Biochemist: The target is the UPF0122 protein GX096_05860 from a Clostridiales bacterium, or possibly one domain of it.

Its sequence: MGLPQRLEKSVEISTLCAFYGELLTDKQREALQMHYDEDLSLGEIAEQLGVSRQNVHELITRSAQKLRRYEDALGAAKNTNDLLRCLEQANDILHRVKDDVSSPKTRQDINEAIGLIDQTILRQEGEENEHGI

Our starting 83-residue minibinder: GNEEVARALTEAEDILINRVLRFFREARRRIAEWKKNGEDDEEISEMRKAAFKIYGERWKEVEKAVKKLEKIKDELKEEEDDD

Where does it sit?

Structural biologist: Its two helices lie along a mostly helical target surface running from Lys66 to Gln124, with a nearby patch around Tyr20 and Leu23. The structures and outcomes here all come from computation, and none has been checked by experiment. Each candidate is compared with the baseline, the best design so far. Mutations are always in the binder, and the partners they touch belong to the target.

Biochemist: What happens with Glu26 to Thr and Lys68 to Ala?

Structural biologist: The pair is predicted to be neutral, so the baseline stays. Position 26, in helix 1, has no stable partner either way. In helix 2, Ala68 gives up lysine's salt bridges to target Asp109 and Glu112, which suggests they are dispensable.

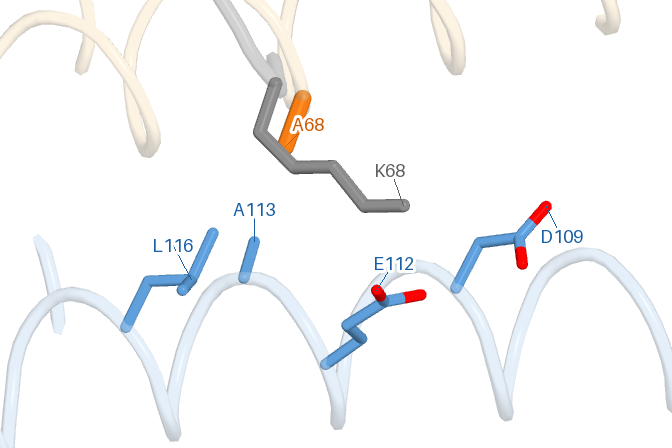
Lys68 to Ala near target Asp109, Glu112, Ala113 and Leu116, with the old side chain gray, the new one orange and target residues blue. Throughout, dashed lines are the polar contacts of just the one model drawn; the text goes by what most predictions agree on, which may be fewer bonds.

Biochemist: And Ala65 to Phe with Ile72 to Arg, both in helix 2?

Structural biologist: That is far less likely to bind, by the model, which finds no reliable placement. Ala65 lay against target Ile117, and Ile72 against Asp109 and Ile110. A rigid ring may crowd the first spot, or a long charged chain may disturb the second.

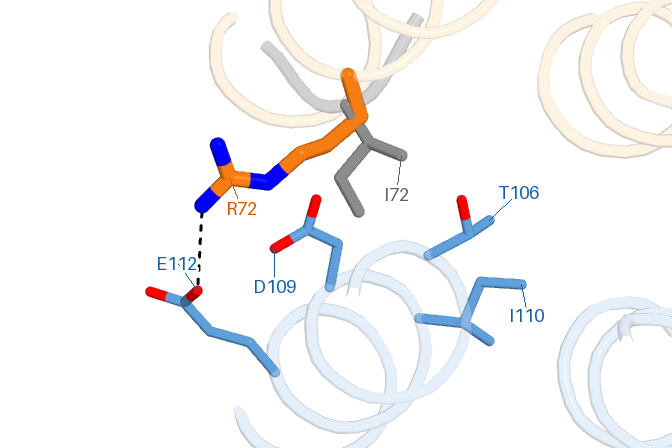
Ile72 to Arg, with target Thr106, Asp109, Ile110 and Glu112.

Biochemist: How about Leu9 to Phe and Glu61 to Trp?

Structural biologist: They come out level in the prediction. In helix 1, Phe9 keeps target Ile110 and adds Leu94 and Val97. In helix 2, Trp61 trades hydrogen bonds to Thr120 and Gln124 for packing from Leu116 to Arg123. Binder Leu16 and Arg19 lose some packing, perhaps offsetting the gains.

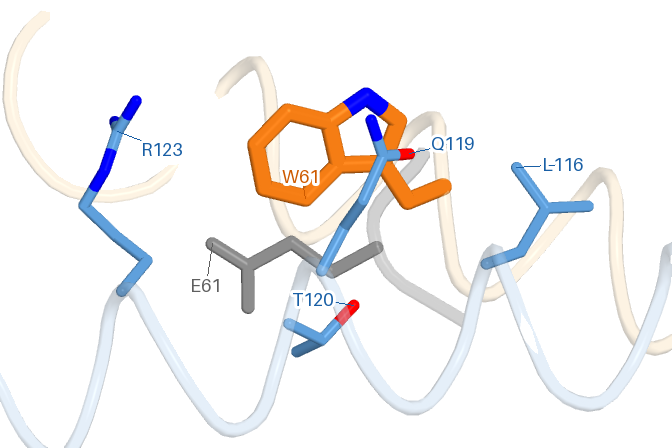
Glu61 to Trp, with target Leu116, Gln119, Thr120 and Arg123.

Biochemist: Take Glu26 to Gln, Arg58 to Ser and Leu69 to Asp.

Structural biologist: The set is computed to be strongly unfavorable. Position 26 remains unengaged, while in helix 2, position 58 loses target Leu83 and position 69 loses Leu94. I suspect Asp69 most, since a carboxylate is costly to bury against leucine, but it is not tested alone.

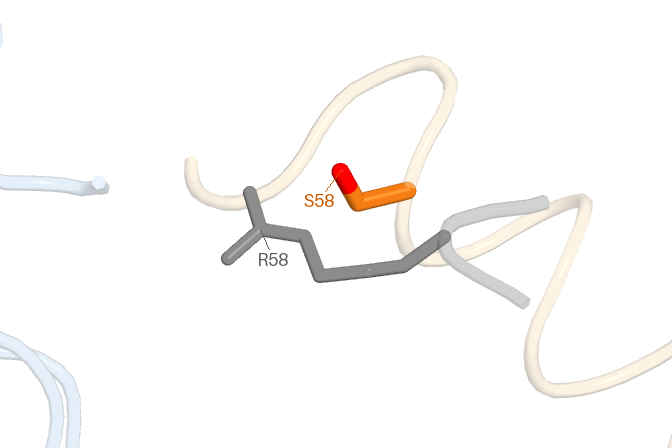
Arg58 to Ser, with no target residue near enough to draw.

Biochemist: What of Ala12 to Lys, Arg19 to Lys and Lys53 to Gln?

Structural biologist: Their combined effect is predicted to be neutral. In helix 1, Lys12 leaves target Leu94 but hydrogen-bonds to Gln89, and Lys19 preserves the salt bridge to Asp82. In helix 2, Gln53 turns a salt bridge with Glu22 into a hydrogen bond. These look like roughly even trades.

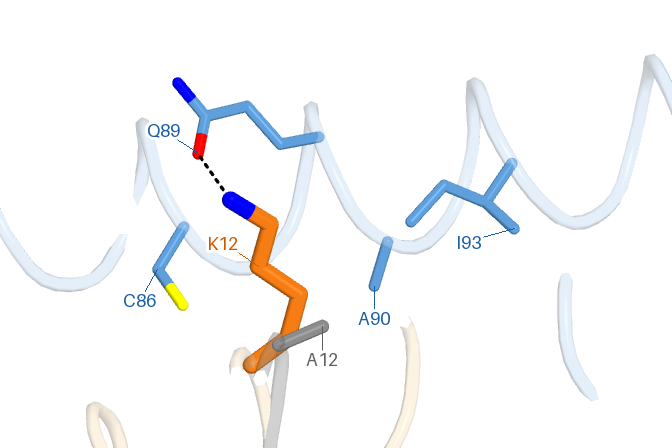
Ala12 to Lys, with target Cys86, Gln89, Ala90 and Ile93.

Biochemist: Suppose helix 1 gets Leu9 to Tyr and Phe23 to Tyr.

Structural biologist: That candidate comes out behind in the prediction. Tyr23 stays against target Asn79 and adds a hydrogen bond to Asp82, but Tyr9 loses Ile110 and finds no replacement. Since Phe9 is tolerated, the extra hydroxyl may be unwelcome in that nonpolar patch.

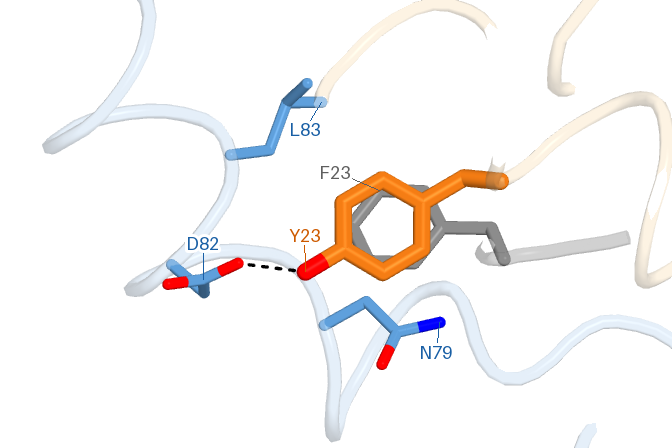
Phe23 to Tyr, with target Asn79, Asp82 and Leu83.

Biochemist: What about Leu9 to Lys, Glu61 to Asp and Leu76 to Phe?

Structural biologist: They are predicted to be severely deleterious, and the complex has no dependable pose. Lys9 puts a charge where leucine met target Ile110. The shorter Asp61 may miss Thr120 and Gln124, and Phe76 adds bulk in helix 2 where leucine only grazed Thr106. I cannot separate their effects.

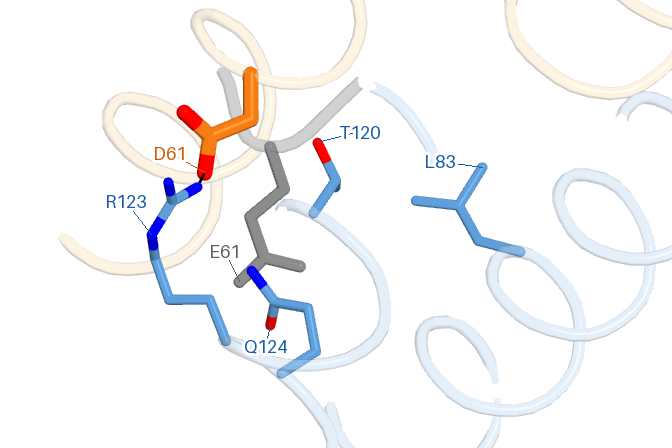
Glu61 to Asp, with target Leu83, Thr120, Arg123 and Gln124.

Biochemist: And Phe23 to Tyr, Met47 to Gln and Tyr55 to Glu?

Structural biologist: The candidate is about as likely to bind as the baseline, by the model. Tyr23 shifts from target Asn79 to hydrogen-bond with the backbone of Leu74 and Ala76. In helix 2, Gln47 keeps Tyr70 but loses Ala73, and Glu55, replacing an unengaged tyrosine, merely brushes the target. This casts more suspicion on Tyr9 in the earlier pair.

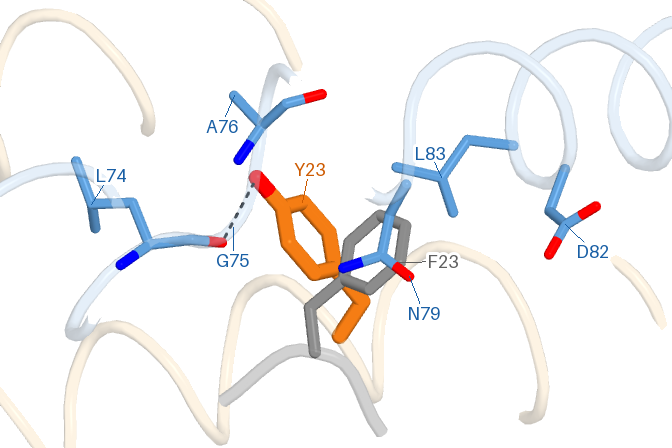
Phe23 to Tyr, with target Leu74, Gly75, Ala76, Asn79, Asp82 and Leu83.

Biochemist: How do Ala12 to Gln and Ala27 to Ser fare?

Structural biologist: These helix 1 mutations are computed to be neutral. Gln12 keeps target Ala90 and exchanges Ile93 and Leu94 for Cys86 and Gln89, while Ser27 still rests on Leu74. As with Lys12, binder Val5 and Ala8 lose contacts, so the helix apparently adjusts to a longer side chain.

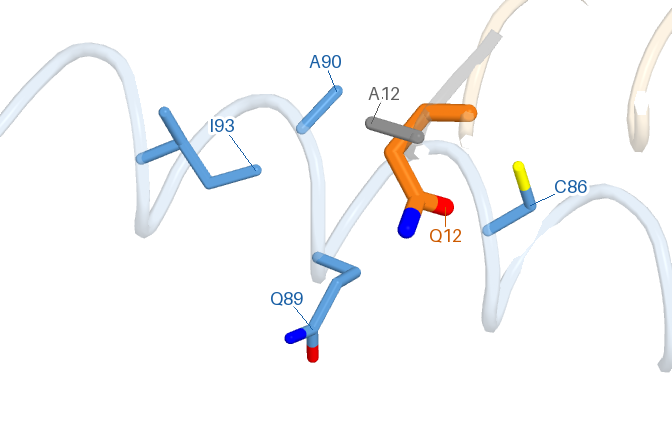
Ala12 to Gln, with target Cys86, Gln89, Ala90 and Ile93.

Biochemist: Consider Ala51 to Ile and Arg58 to Glu, in helix 2.

Structural biologist: The result is less likely to bind, by the model. Ile51 reaches target Leu74 better than alanine, but Glu58 leaves Leu83 for Gln124, and binder Glu61 and Lys64 lose their holds on Thr120 and Leu116. Uncovering Leu83 may be the cost, as it may be with Ser58.

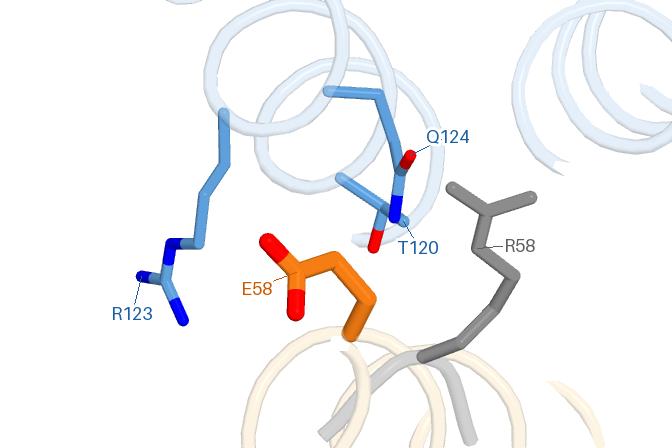
Arg58 to Glu, with target Thr120, Arg123 and Gln124.

Biochemist: What follows from Met47 to Gln and Ile54 to Ser?

Structural biologist: They come out even in the prediction, although the binder shifts. Gln47 moves from target Tyr70 and Ala73 to Glu22 and Leu23, and Ser54, also in helix 2, lets go of Tyr20. New packing elsewhere, including binder Phe24 on target Thr120, may compensate.

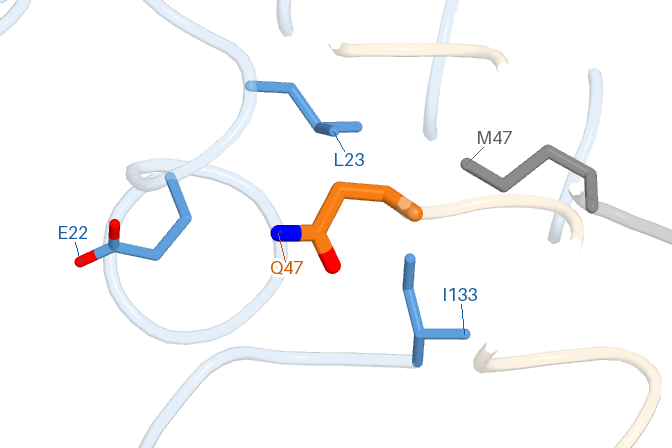
Met47 to Gln, with target Glu22, Leu23 and Ile133.

Biochemist: And Glu11 to Gln with Leu16 to Ser?

Structural biologist: This helix 1 pair falls far behind in the prediction. Gln11 loses target Ile93, while Ser16 loses Leu87 and hardly reaches Ala90. Replacing leucine with a small polar residue probably leaves a hydrophobic gap, though both mutations could contribute.

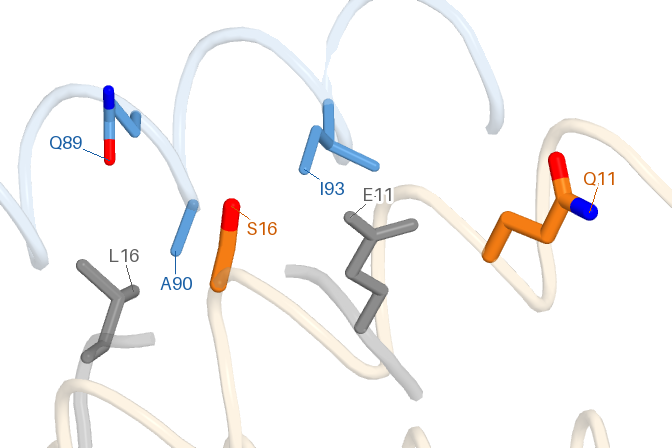
Leu16 to Ser and Glu11 to Gln, with target Gln89, Ala90 and Ile93.

Biochemist: What do Phe23 to Asp and Arg58 to Gln do?

Structural biologist: They are predicted to be beneficial, and this becomes the baseline. Asp23 still meets target Asn79, a plausible neighbor for a polar group. Unlike serine or glutamate, Gln58 stays on Leu83, and its amide hydrogen-bonds to Gln124. Binder Tyr55 also settles against the target. Neither mutation can take sole credit.

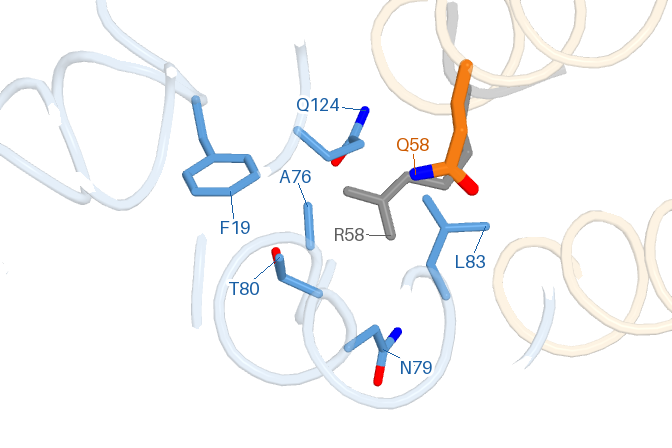
Arg58 to Gln, with target Phe19, Ala76, Asn79, Thr80, Leu83 and Gln124.

Biochemist: How about Glu46 to Lys, Ala65 to Ile and Lys68 to Tyr?

Structural biologist: This helix 2 trio comes out ahead in the prediction and is carried forward too. Ile65 extends from target Ile117 to Leu116 and Thr120. Tyr68 covers Asp109, Glu112 and Ala113 without lysine's salt bridges. Lys46 gives up Tyr70 and a salt bridge to Lys66, now a nearby like charge, but hydrogen-bonds to the Leu23 backbone. Fuller packing may explain the gain.

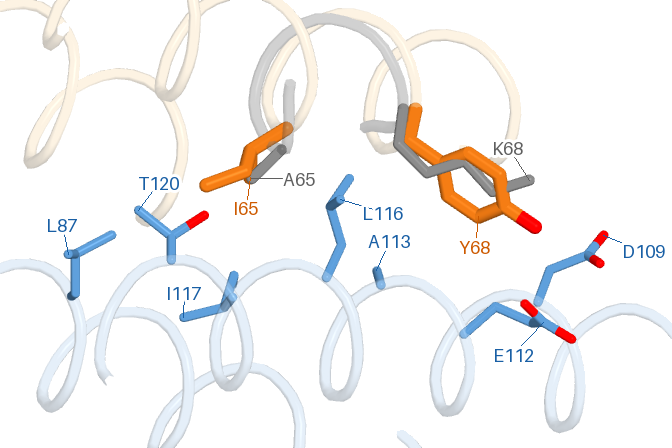
Lys68 to Tyr and Ala65 to Ile, with target Leu87, Asp109, Glu112, Ala113, Leu116, Ile117 and Thr120.

Biochemist: Take Lys53 to Pro, Lys64 to Ala and Glu75 to Leu.

Structural biologist: Together they are computed to be unfavorable. Pro53 and Leu75 forfeit salt bridges to target Glu22 and Lys105, while position 64 only skims Leu116 either way. Because Gln53 was tolerated without its bridge, proline's tendency to distort helix 2 may matter more than the missing charge there.

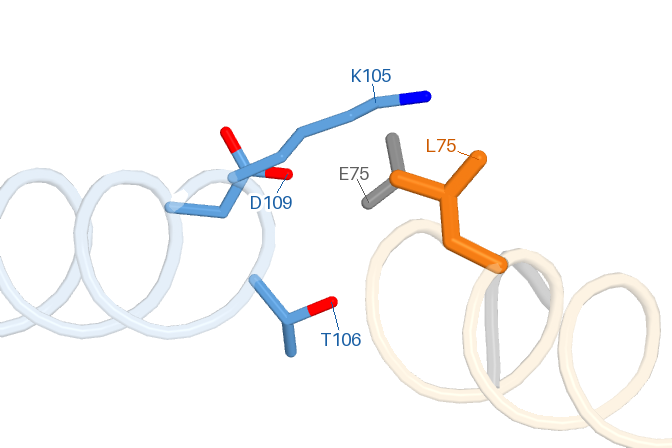
Glu75 to Leu, with target Lys105, Thr106 and Asp109.

Biochemist: And Arg19 to Gln with Trp34 to Arg, in helix 1?

Structural biologist: The prediction is neutral. Gln19 loses the salt bridge to target Asp82 but keeps its packing there and on Leu83 and Cys86. Arg34 retains Arg69 and Ala73 and drops Asp72; its hydrogen bond to the Arg69 backbone may offset the charge repulsion.

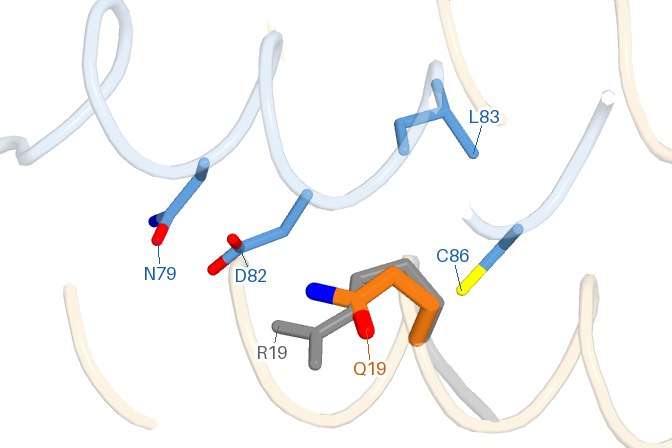
Arg19 to Gln, with target Asn79, Asp82, Leu83 and Cys86.

Biochemist: What if Ile15 to Met joins Arg19 to Gln and Trp34 to Arg?

Structural biologist: That also comes out level, so the baseline holds. Gln19 and Arg34 behave much as before. Met15 spreads from target Cys86 to Gln89 and Ala90, while its helix 1 neighbor Ala12 loses Ile93. The longer side chain brings no clear advantage.

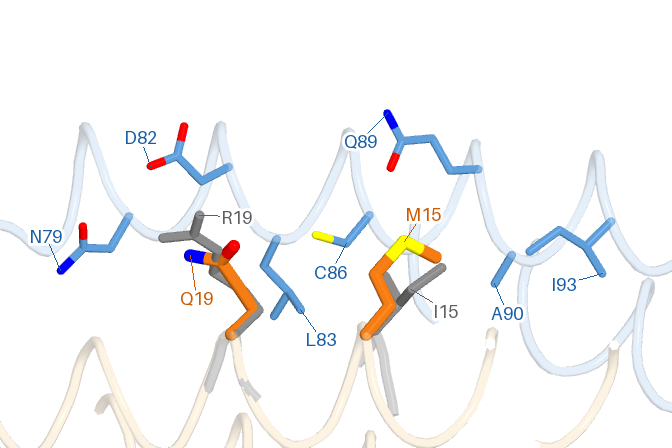
Arg19 to Gln and Ile15 to Met, with target Asn79, Asp82, Leu83, Cys86, Gln89, Ala90 and Ile93.

Biochemist: What about Tyr55 to Val and Ile72 to Tyr?

Structural biologist: The pair is predicted to be strongly deleterious. Val55 loses tyrosine's hydrogen bonds to target Asn79 and the Leu74 backbone. Tyr72 gains one to Glu112 but abandons Ile110. Both candidates that replace Ile72 fare badly, hinting that its compact nonpolar shape matters, though each carries another mutation.

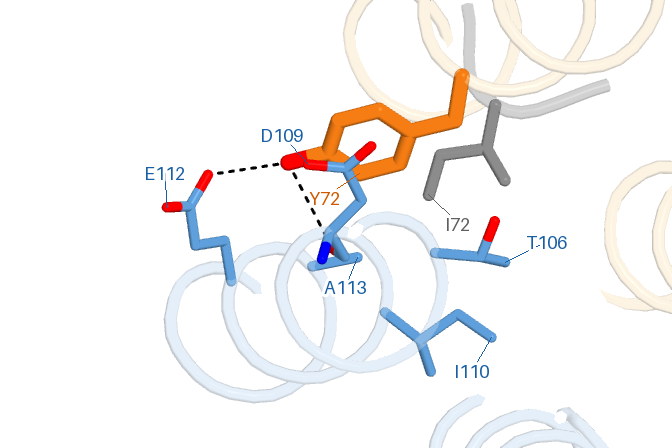
Ile72 to Tyr, with target Thr106, Asp109, Ile110, Glu112 and Ala113.

Biochemist: Which design is best overall?

Structural biologist: The one combining Phe23 to Asp, Glu46 to Lys, Arg58 to Gln, Ala65 to Ile and Lys68 to Tyr. It comes out far ahead of the start in the prediction, with a confidently modelled interface.

Its sequence: GNEEVARALTEAEDILINRVLRDFREARRRIAEWKKNGEDDEEISKMRKAAFKIYGEQWKEVEKIVKYLEKIKDELKEEEDDD

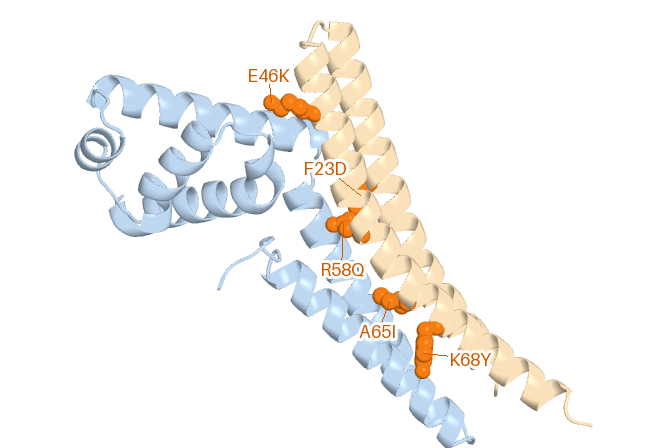
The final complex, with the target pale blue, the binder pale orange and side chains that differ from the start as orange spheres.

Biochemist: So what does this target want from a binder?

Structural biologist: The predictions favor a hydrophobic core of aliphatic side chains: binder Leu16 on target Leu87 and Ala90, Ile65 on Leu116 and Ile117, Leu69 on Leu94, and Ile72 on Ile110. Tyr68 lays a ring alongside it. Near target Asn79, Thr80 and Leu83, they favor polar groups that also pack: binder Asp23, Tyr55 and Gln58. At the edges, binder Lys46 meets target Leu23, and Glu75 pairs with Lys105.

Binder positions 12, 19, 34 and 47 appear tolerant, and the salt bridges from 19 and 68 seem expendable. The predictions argue against polar or charged residues at 9, 16, 69 and 72, side chains at 58 that leave target Leu83, and proline within helix 2. Because the mutations come in groups, each of these preferences remains an inference.